# A minibinder against Schistosoma rodhaini XRCC4

A phenylalanine sits one residue from the end of the target sequence, in a short helical stretch beside a run of β-strands. The target is an XRCC4 N-terminal domain-containing protein from Schistosoma rodhaini, possibly just one domain of it. All structures and binding effects described here come from computation, and none has been measured.

Target sequence: MQIKLCGDAKISGYTVIFVYHENSISITAIKNGLWHTVVDSAKLDELCDLVKQTRNQYTQNLSESFSSSDPSSCFTLREEGANLNFVWSKEIKKGIKVSIYILNAILDHLRMFSLTTFI

Starting binder, 84 residues: QFSRRRLIAAFALSRYIARKKGLPLSPELERQIEAFRSLSRREIIEVLEELYRFFEENNEDEDTEIEPLKALIEMLIEQLRRAQ

Computed backbone of the complex, before any changes:
């Protein structure tokens, strides 16, 4: 029952911070603003089912991806109105270029306070 | 490895989540966060420790938004203490 993962990466010019803690994952993106979401345990269970992994296997994939040692991981952030669509996918290496998504989440723009002070 | 952007995220999320949940931060803490660029490293650690205690004391039913924020704050404190 432990804090499992905390890391950051640069994705499409955004600084993205990932925190996996007690069966949820929080995702925060920073560039000219701040975007955030929490993927709760129920949603993670759905994702594990979609990719046919146990929660332990899924968590291990997260750990490996944060280390930048997994070249098959692809991350995208795309603007959708005021929000961001975050997609983490993994390329299957059987001579076929097929991607499966590992995590698909909408990050909400945090507009309730000024961010110019922090940028 | 300390990241200024992780610090910004922790401060911004702290203010957002506190306000969203009706748990206002003290005026002094708000001033320190607003002016964090003028704080020393020790002062930043003290602000982060105060934030951690605040959310720990107000974390009813292991709130799903508060728990990851506490983890981020704790990680930053550890990183800042290890840095020279």
């Amino acid at each position: 029952m432990q804090i499992k993962l905390c890391g950051d990466a640069k994705i499409s010019g955004y600084t993205v911070i990932f925190v996996y803690h007690e069966n949820s994952i929080s995702i925060t993106a920073i560039k000219n603003g701040l975007w955030h979401t929490v993927v709760d345990s129920a949603k993670l269970d759905e994702l594990c089912d979609l990719v046919k992994q146990t929660r332990n296997q899924y968590t291990q994939n997260l750990s490996e991806s944060f280390s930048s040692s997994d070249p098959s991981s692809c991350f995208t952030l795309r603007e959708e109105g005021a929000n961001l669509n975050f997609v983490w996918s993994k390329e299957i290496k059987k001579g076929i270029k097929v991607s499966i998504y590992i995590l698909n989440a909408i990050l909400d723009h945090l507009r309730m306070f000024s961010l110019t002070t922090f940028i | 490895q300390f990241s200024r952007r992780r610090l910004i995220a922790a401060f911004a999320l702290s203010r957002y989540i506190a306000r969203k949940k009706g748990l206002p931060l003290s005026p002094e803490l708000e001033r320190q966060i607003e002016a964090f660029r003028s704080l020393s490293r020790r002062e930043i650690i003290e602000v982060l420790e105060e934030l951690y205690r605040f959310f720990e004391e107000n974390n009813e039913d292991e709130d799903t938004e508060i728990e990851p924020l506490k983890a981020l704050i704790e990680m930053l404190i550890e990183q800042l203490r290890r840095a020279q």

That phenylalanine is the target's Phe118, and the binder's helices 1 and 2 surround it. Helices 1 and 4 lie against the target's strands. Every swap is in the binder, and each candidate is compared with the current lead, initially the starting design.

## R15L

Problem: What happens when leucine replaces Arg15 in helix 1?

Solution: Predicted affinity is higher, and this candidate becomes the current lead. Both side chains pack against the target's Phe118, but leucine offers the ring a compact, uncharged surface, which probably suits it better. The binder's Glu34 gives up its contact with the target's Thr117.

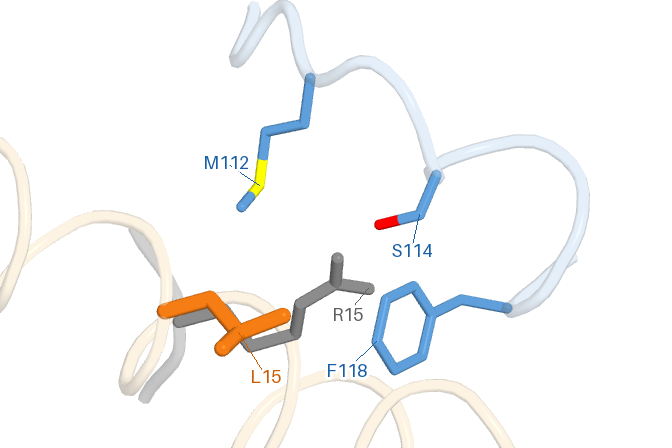
R15L near the target's Met112, Ser114 and Phe118, with the old side chain gray, the new one orange and target residues blue. Throughout, dashed lines are the polar contacts of just the one model drawn; only those that persist from model to model count as bonds in the text.

## E65V and M75D

Problem: How does the binder fare with valine at 65 and aspartate at 75, both in helix 4?

Solution: It underperforms badly in silico, with no reliable placement on the target. Glu65 has no lasting contact in the lead, whereas Met75 lies across the target's Lys4, Leu5 and Cys6. Replacing that nonpolar cover with a short acid is a plausible cause, though the pair cannot separate the swaps.

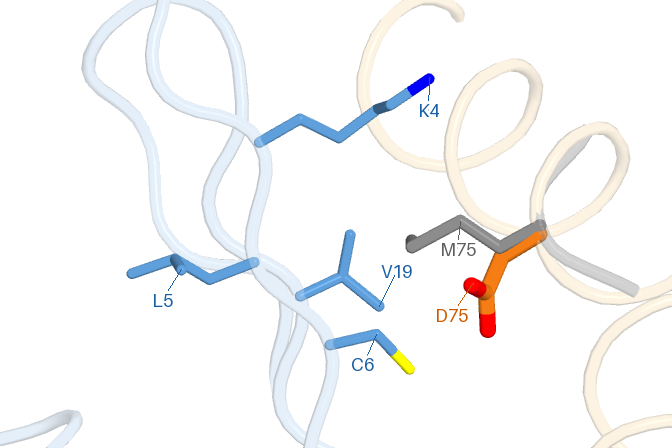
M75D laid onto the lead's pose, beside the target's Lys4, Leu5, Cys6 and Val19.

## S3N and A9G

Problem: What follows from asparagine at loop position 3 and glycine at 9 in helix 1?

Solution: A large predicted loss follows, and the binding arrangement is uncertain. Ser3 only grazes the target's Asp8, while Ala9 rests on the target's Ile17. Glycine removes that methyl group and tends to loosen helices, so it is the likelier culprit, though it is not tested alone.

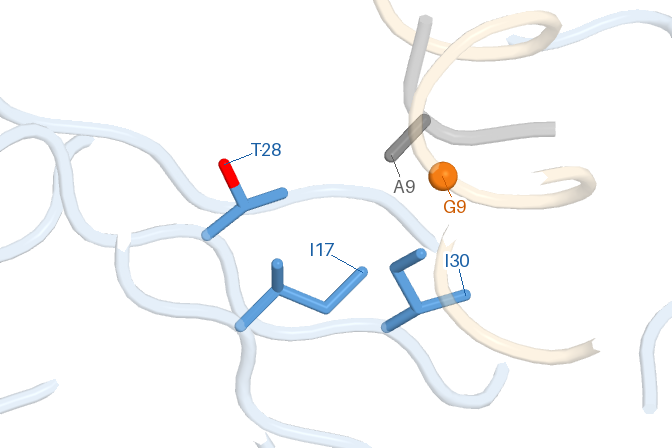
A9G with the target's Ile17, Thr28 and Ile30.

## L13F

Problem: How does phenylalanine compare with Leu13 in helix 1?

Solution: The swap is predicted to destabilize the complex severely, leaving no trustworthy pose. Leu13 packs against the target's His36, on a strand. Both side chains are hydrophobic, so the likely difficulty is fitting a larger, rigid ring there.

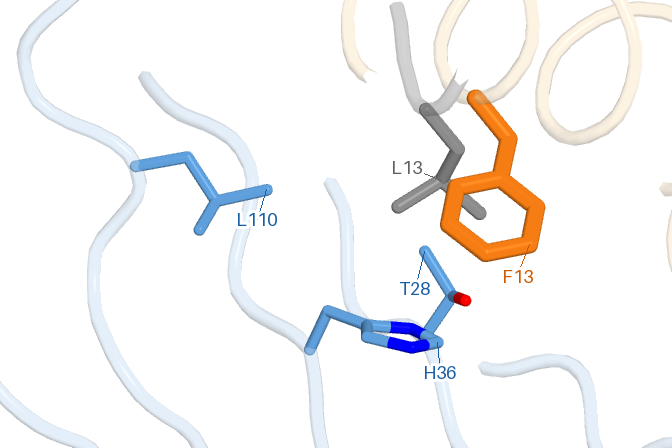
L13F with the target's Thr28, His36 and Leu110.

## R37F and E62R

Problem: What comes of phenylalanine at 37 in helix 2, together with arginine at loop position 62?

Solution: Predicted affinity is far lower. Arg37 hydrogen-bonds to the backbone of the target's Thr117, Phe118 and Ile119, which a phenylalanine side chain cannot do. The binder shifts, Phe37 meets the target's Met1 and Glu22, and the binder's Phe11 and Leu15 leave Phe118. Arg62 removes a like charge near Glu22 but finds no stable partner. The lost hydrogen bonds probably matter most, although both swaps may contribute.

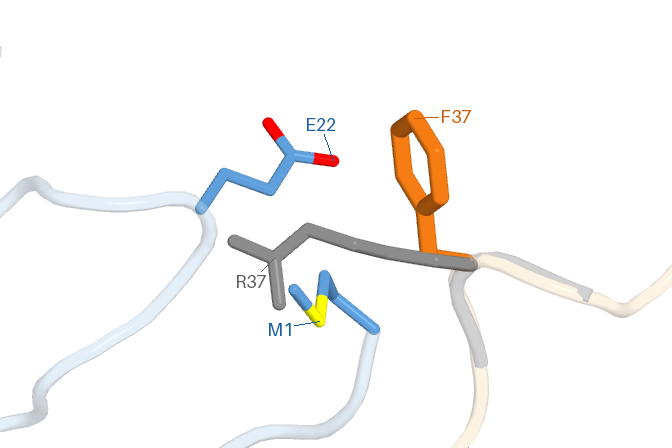
R37F with the target's Met1 and Glu22, the old binder laid onto the new pose.

## F11Q and E65P

Problem: What is the effect of glutamine at 11 in helix 1 and proline at 65 in helix 4?

Solution: This candidate underperforms by a wide margin in silico, and its position on the target is unresolved. Phe11 packs against the target's Phe118, an aromatic pairing that glutamine cannot reproduce. Glu65 has no regular partner, but proline may distort its helix. Either swap could be responsible.

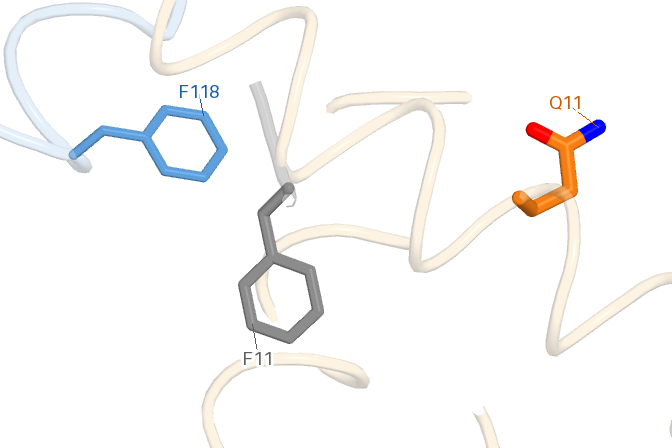
F11Q laid onto the lead's pose, next to the target's Phe118.

## A71I

Problem: What happens when Ala71 in helix 4 grows to isoleucine?

Solution: The result is a large predicted loss, without a dependable pose. Ala71 sits against the target's His21. A branched side chain probably needs more room than this meeting of helix and strand allows.

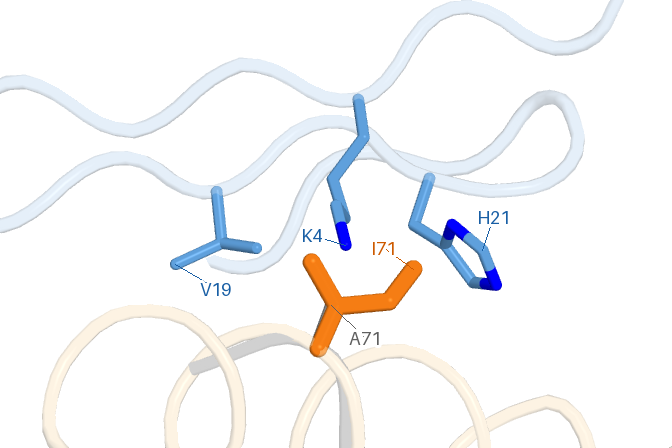
A71I laid onto the lead's pose, with the target's Lys4, Val19 and His21.

## L15R and R42K

Problem: How does restoring Arg15 work out alongside lysine at 42 in helix 3?

Solution: Predicted affinity is lower. Leu15 packs against the target's Phe118, whereas the restored arginine only brushes it. Neither residue at 42 engages the target consistently. Together with R15L, this points to a preference for leucine at 15.

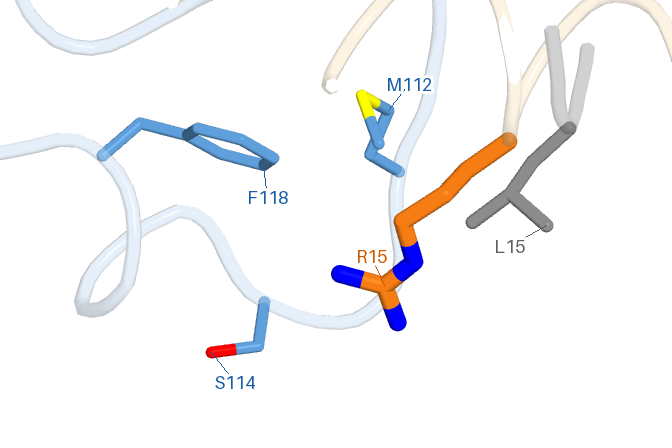
L15R with the target's Met112, Ser114 and Phe118.

## R6N and E67Y

Problem: What do asparagine at 6 in helix 1 and tyrosine at 67 in helix 4 do together?

Solution: They are predicted to destabilize the complex. Arg6 forms a salt bridge with the target's Asp8 and packs on Cys6, Gly7 and Ile17, of which asparagine keeps only Ile17. Tyr67 replaces an acid near the target's Glu22 and touches both His21 and Glu22. Elsewhere in helix 4, Thr64 and Pro68 gain contacts while Leu72 and Met75 lose some. The missing salt bridge may outweigh the additions.

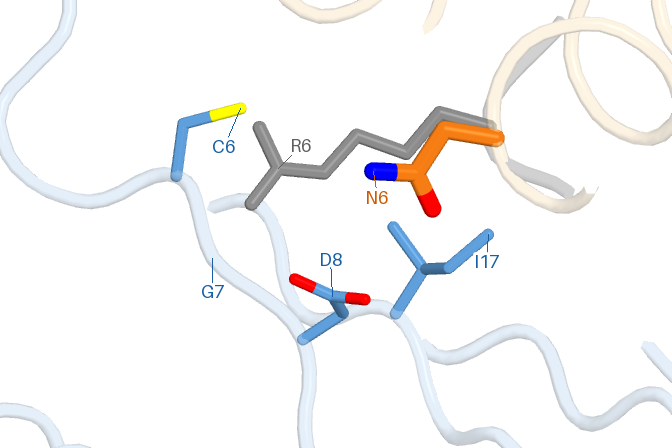
R6N with the target's Cys6, Gly7, Asp8 and Ile17.

## I17L and P68H

Problem: How does the binder respond to leucine at 17 in helix 1 and histidine at 68 in helix 4?

Solution: It outperforms the current lead in silico and takes its place. Pro68 packs only on the target's Ser26. His68 nestles among the target's Val19, His21, Ser24, Ile25 and Ser26, hydrogen-bonding to both serines and to the backbone of Val19 and His21. The binder's Arg5 also gains packing on the target's Asp8 and Ala9. Position 17 has no persistent contact either way, so histidine's polar ring is the probable source of the gain, though it is not isolated.

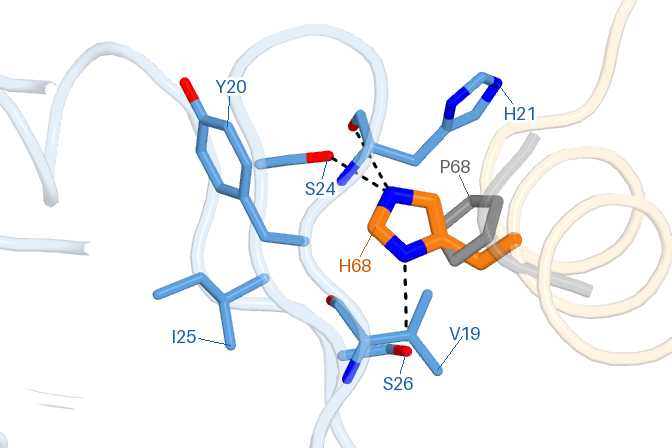
P68H with the target's Val19, Tyr20, His21, Ser24, Ile25 and Ser26.

## A12I

Problem: What results from isoleucine in place of Ala12 in helix 1?

Solution: Predicted affinity is much lower, and no convincing pose emerges. Ala12 fits against the target's Leu34 and Phe118. Despite these hydrophobic neighbors, the space seems too tight for isoleucine.

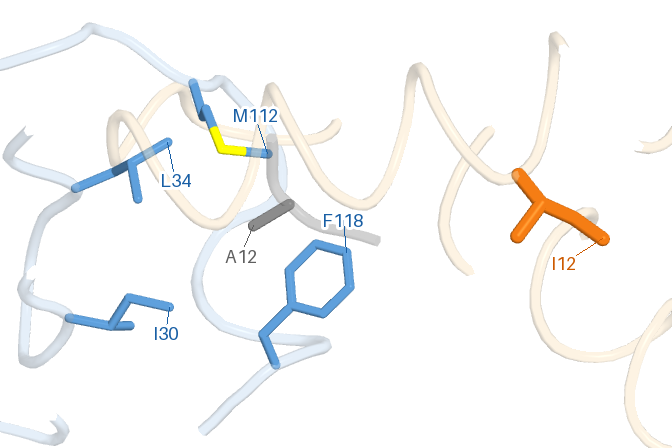
A12I laid onto the lead's pose, with the target's Ile30, Leu34, Met112 and Phe118.

## A71K

Problem: How does lysine do at position 71 in helix 4?

Solution: It brings a large predicted loss. Alanine's contact with the target's His21 disappears, and lysine finds no replacement. The binder's Glu74 loses its salt bridge to the target's Lys4, while its Ile33 and Arg37 lose contacts with Phe118. Since isoleucine also fares poorly here, size is the simplest shared explanation.

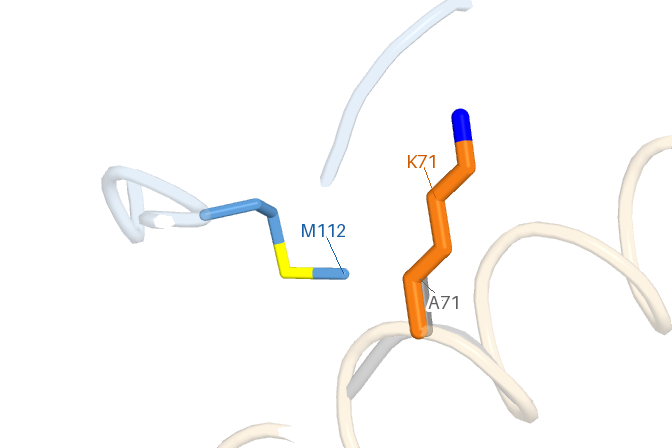
A71K with the target's Met112, the old binder laid onto the new pose.

## R6E and L13F

Problem: What happens when helix 1 carries both glutamate at 6 and phenylalanine at 13?

Solution: The pair is predicted to destabilize the complex greatly, and its pose is in doubt. Glutamate replaces the arginine that pairs with the target's Asp8, inviting repulsion. Leu13 packs on the target's Thr28 and His36. Because L13F alone already gives a large predicted loss, the cost of the charge reversal remains unknown.

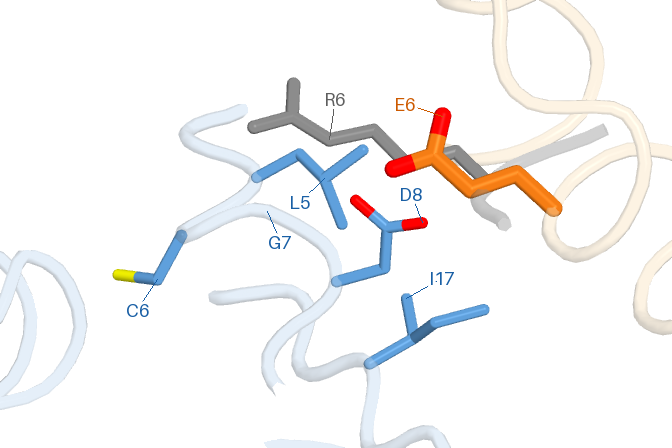
R6E with the target's Leu5, Cys6, Gly7, Asp8 and Ile17.

## M75D

Problem: What does aspartate at 75 in helix 4 do on its own?

Solution: The candidate underperforms in silico. Met75 spans the target's Lys4, Leu5 and Cys6, but aspartate reaches only Cys6, and the binder shifts. Even with a lysine nearby, this strand appears to prefer a long nonpolar partner to an acid.

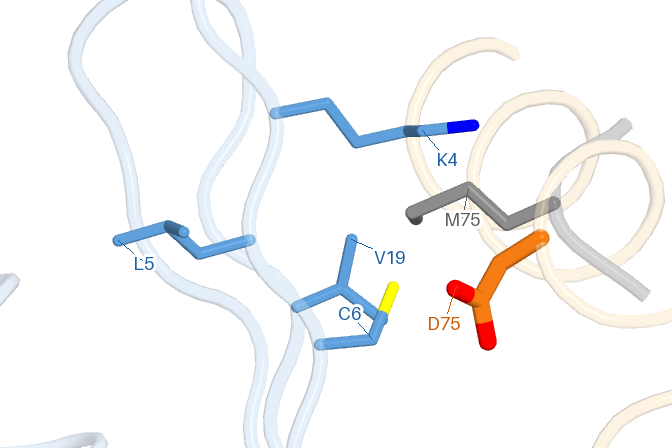
M75D with the target's Lys4, Leu5, Cys6 and Val19.

## F36H and E67D

Problem: What follows from histidine at 36 in helix 2 and aspartate at 67 in helix 4?

Solution: A predicted gain makes this candidate the current lead. The binder's His36 keeps phenylalanine's packing on the target's Phe118 and adds a hydrogen bond to its backbone. Asp67, like the glutamate before it, remains close to the target's acidic Glu22. The binder's Ile8, Tyr16 and Leu72 gain contacts with the target's Ile119, His36 and Cys6, respectively. A ring that both packs and bonds may help, but the credit cannot be divided between the swaps.

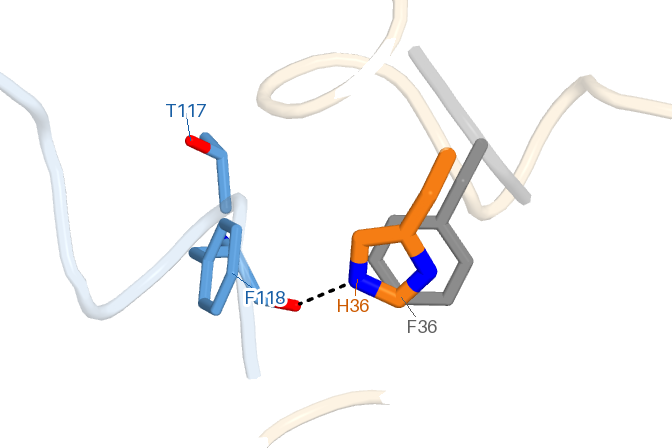
F36H with the target's Thr117 and Phe118.

## I8T

Problem: How does threonine compare with Ile8 in helix 1?

Solution: Predicted affinity is essentially unchanged, so the current lead stays. Threonine keeps isoleucine's contact with the target's Phe118 but not with Ile119. The binder's His36 loses its backbone hydrogen bond, while its Leu15 gains packing on Phe118. These changes may offset one another, and they suggest that the bond is not indispensable.

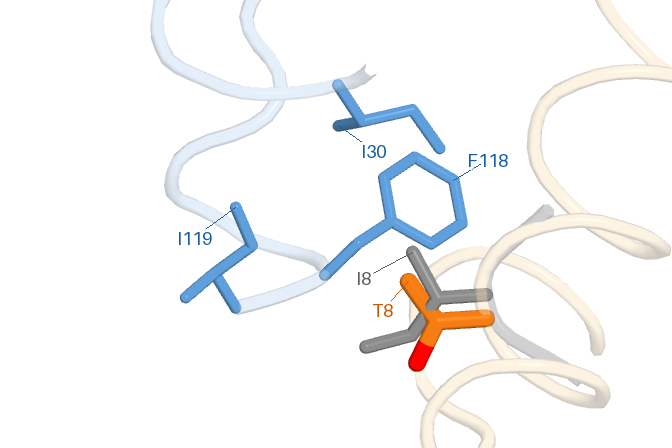
I8T with the target's Ile30, Phe118 and Ile119.

## R81K

Problem: What changes when lysine replaces Arg81 in helix 4?

Solution: The candidate performs about equally in silico, and the swap is not kept. Neither side chain holds a contact with the target, and the positive charge is conserved.

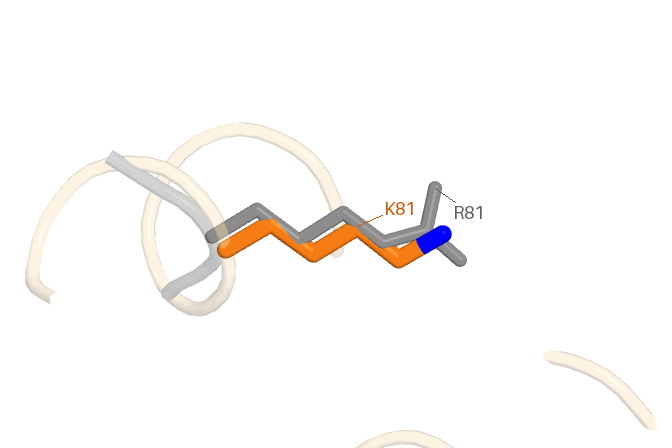
R81K, with no target residue near enough to be drawn.

## The resulting design

The best design carries R15L, I17L, F36H, E67D and P68H. It far outperforms the starting binder in silico, and its interface is predicted with confidence.

Final sequence: QFSRRRLIAAFALSLYLARKKGLPLSPELERQIEAHRSLSRREIIEVLEELYRFFEENNEDEDTEIDHLKALIEMLIEQLRRAQ

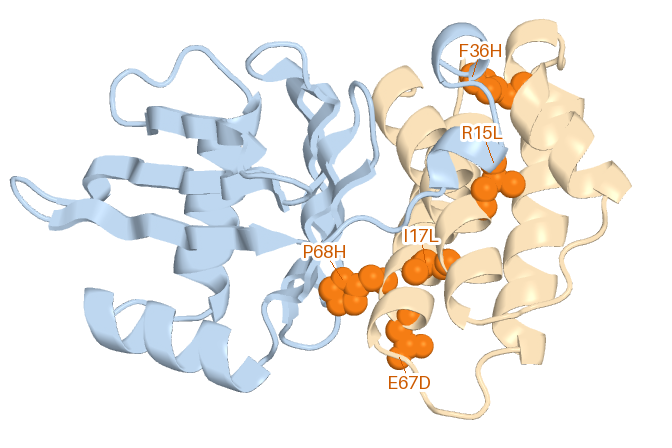
The whole final complex, with the target pale blue, the binder pale orange and side chains that differ from the start as orange spheres.

## What this target wants

The predictions favor a largely nonpolar enclosure around the target's Phe118, formed by the binder's Ile8, Phe11, Ala12, Ile33 and His36, with leucine nearby at 15. Position 8 also tolerates threonine. Hydrogen-bond donors at binder positions 36 and 37 appear to suit the exposed backbone at the target's end.

Along the strands, the modelled complexes favor histidine at binder position 68, bonding to the target's Ser24, Ser26 and nearby backbone, and methionine at 75, covering the target's Lys4 to Cys6. The binder's Arg5 and Arg6 complement the target's Asp8, and its Glu74 pairs with Lys4, though no candidate isolates these salt bridges.

The clearest predicted penalties come from extra bulk at close contacts, which argues for keeping alanine at 12 and 71 and leucine at 13. An acid at 75 is also disfavored. Paired swaps suggest, less firmly, avoiding glycine at 9 and retaining Phe11 and Arg37.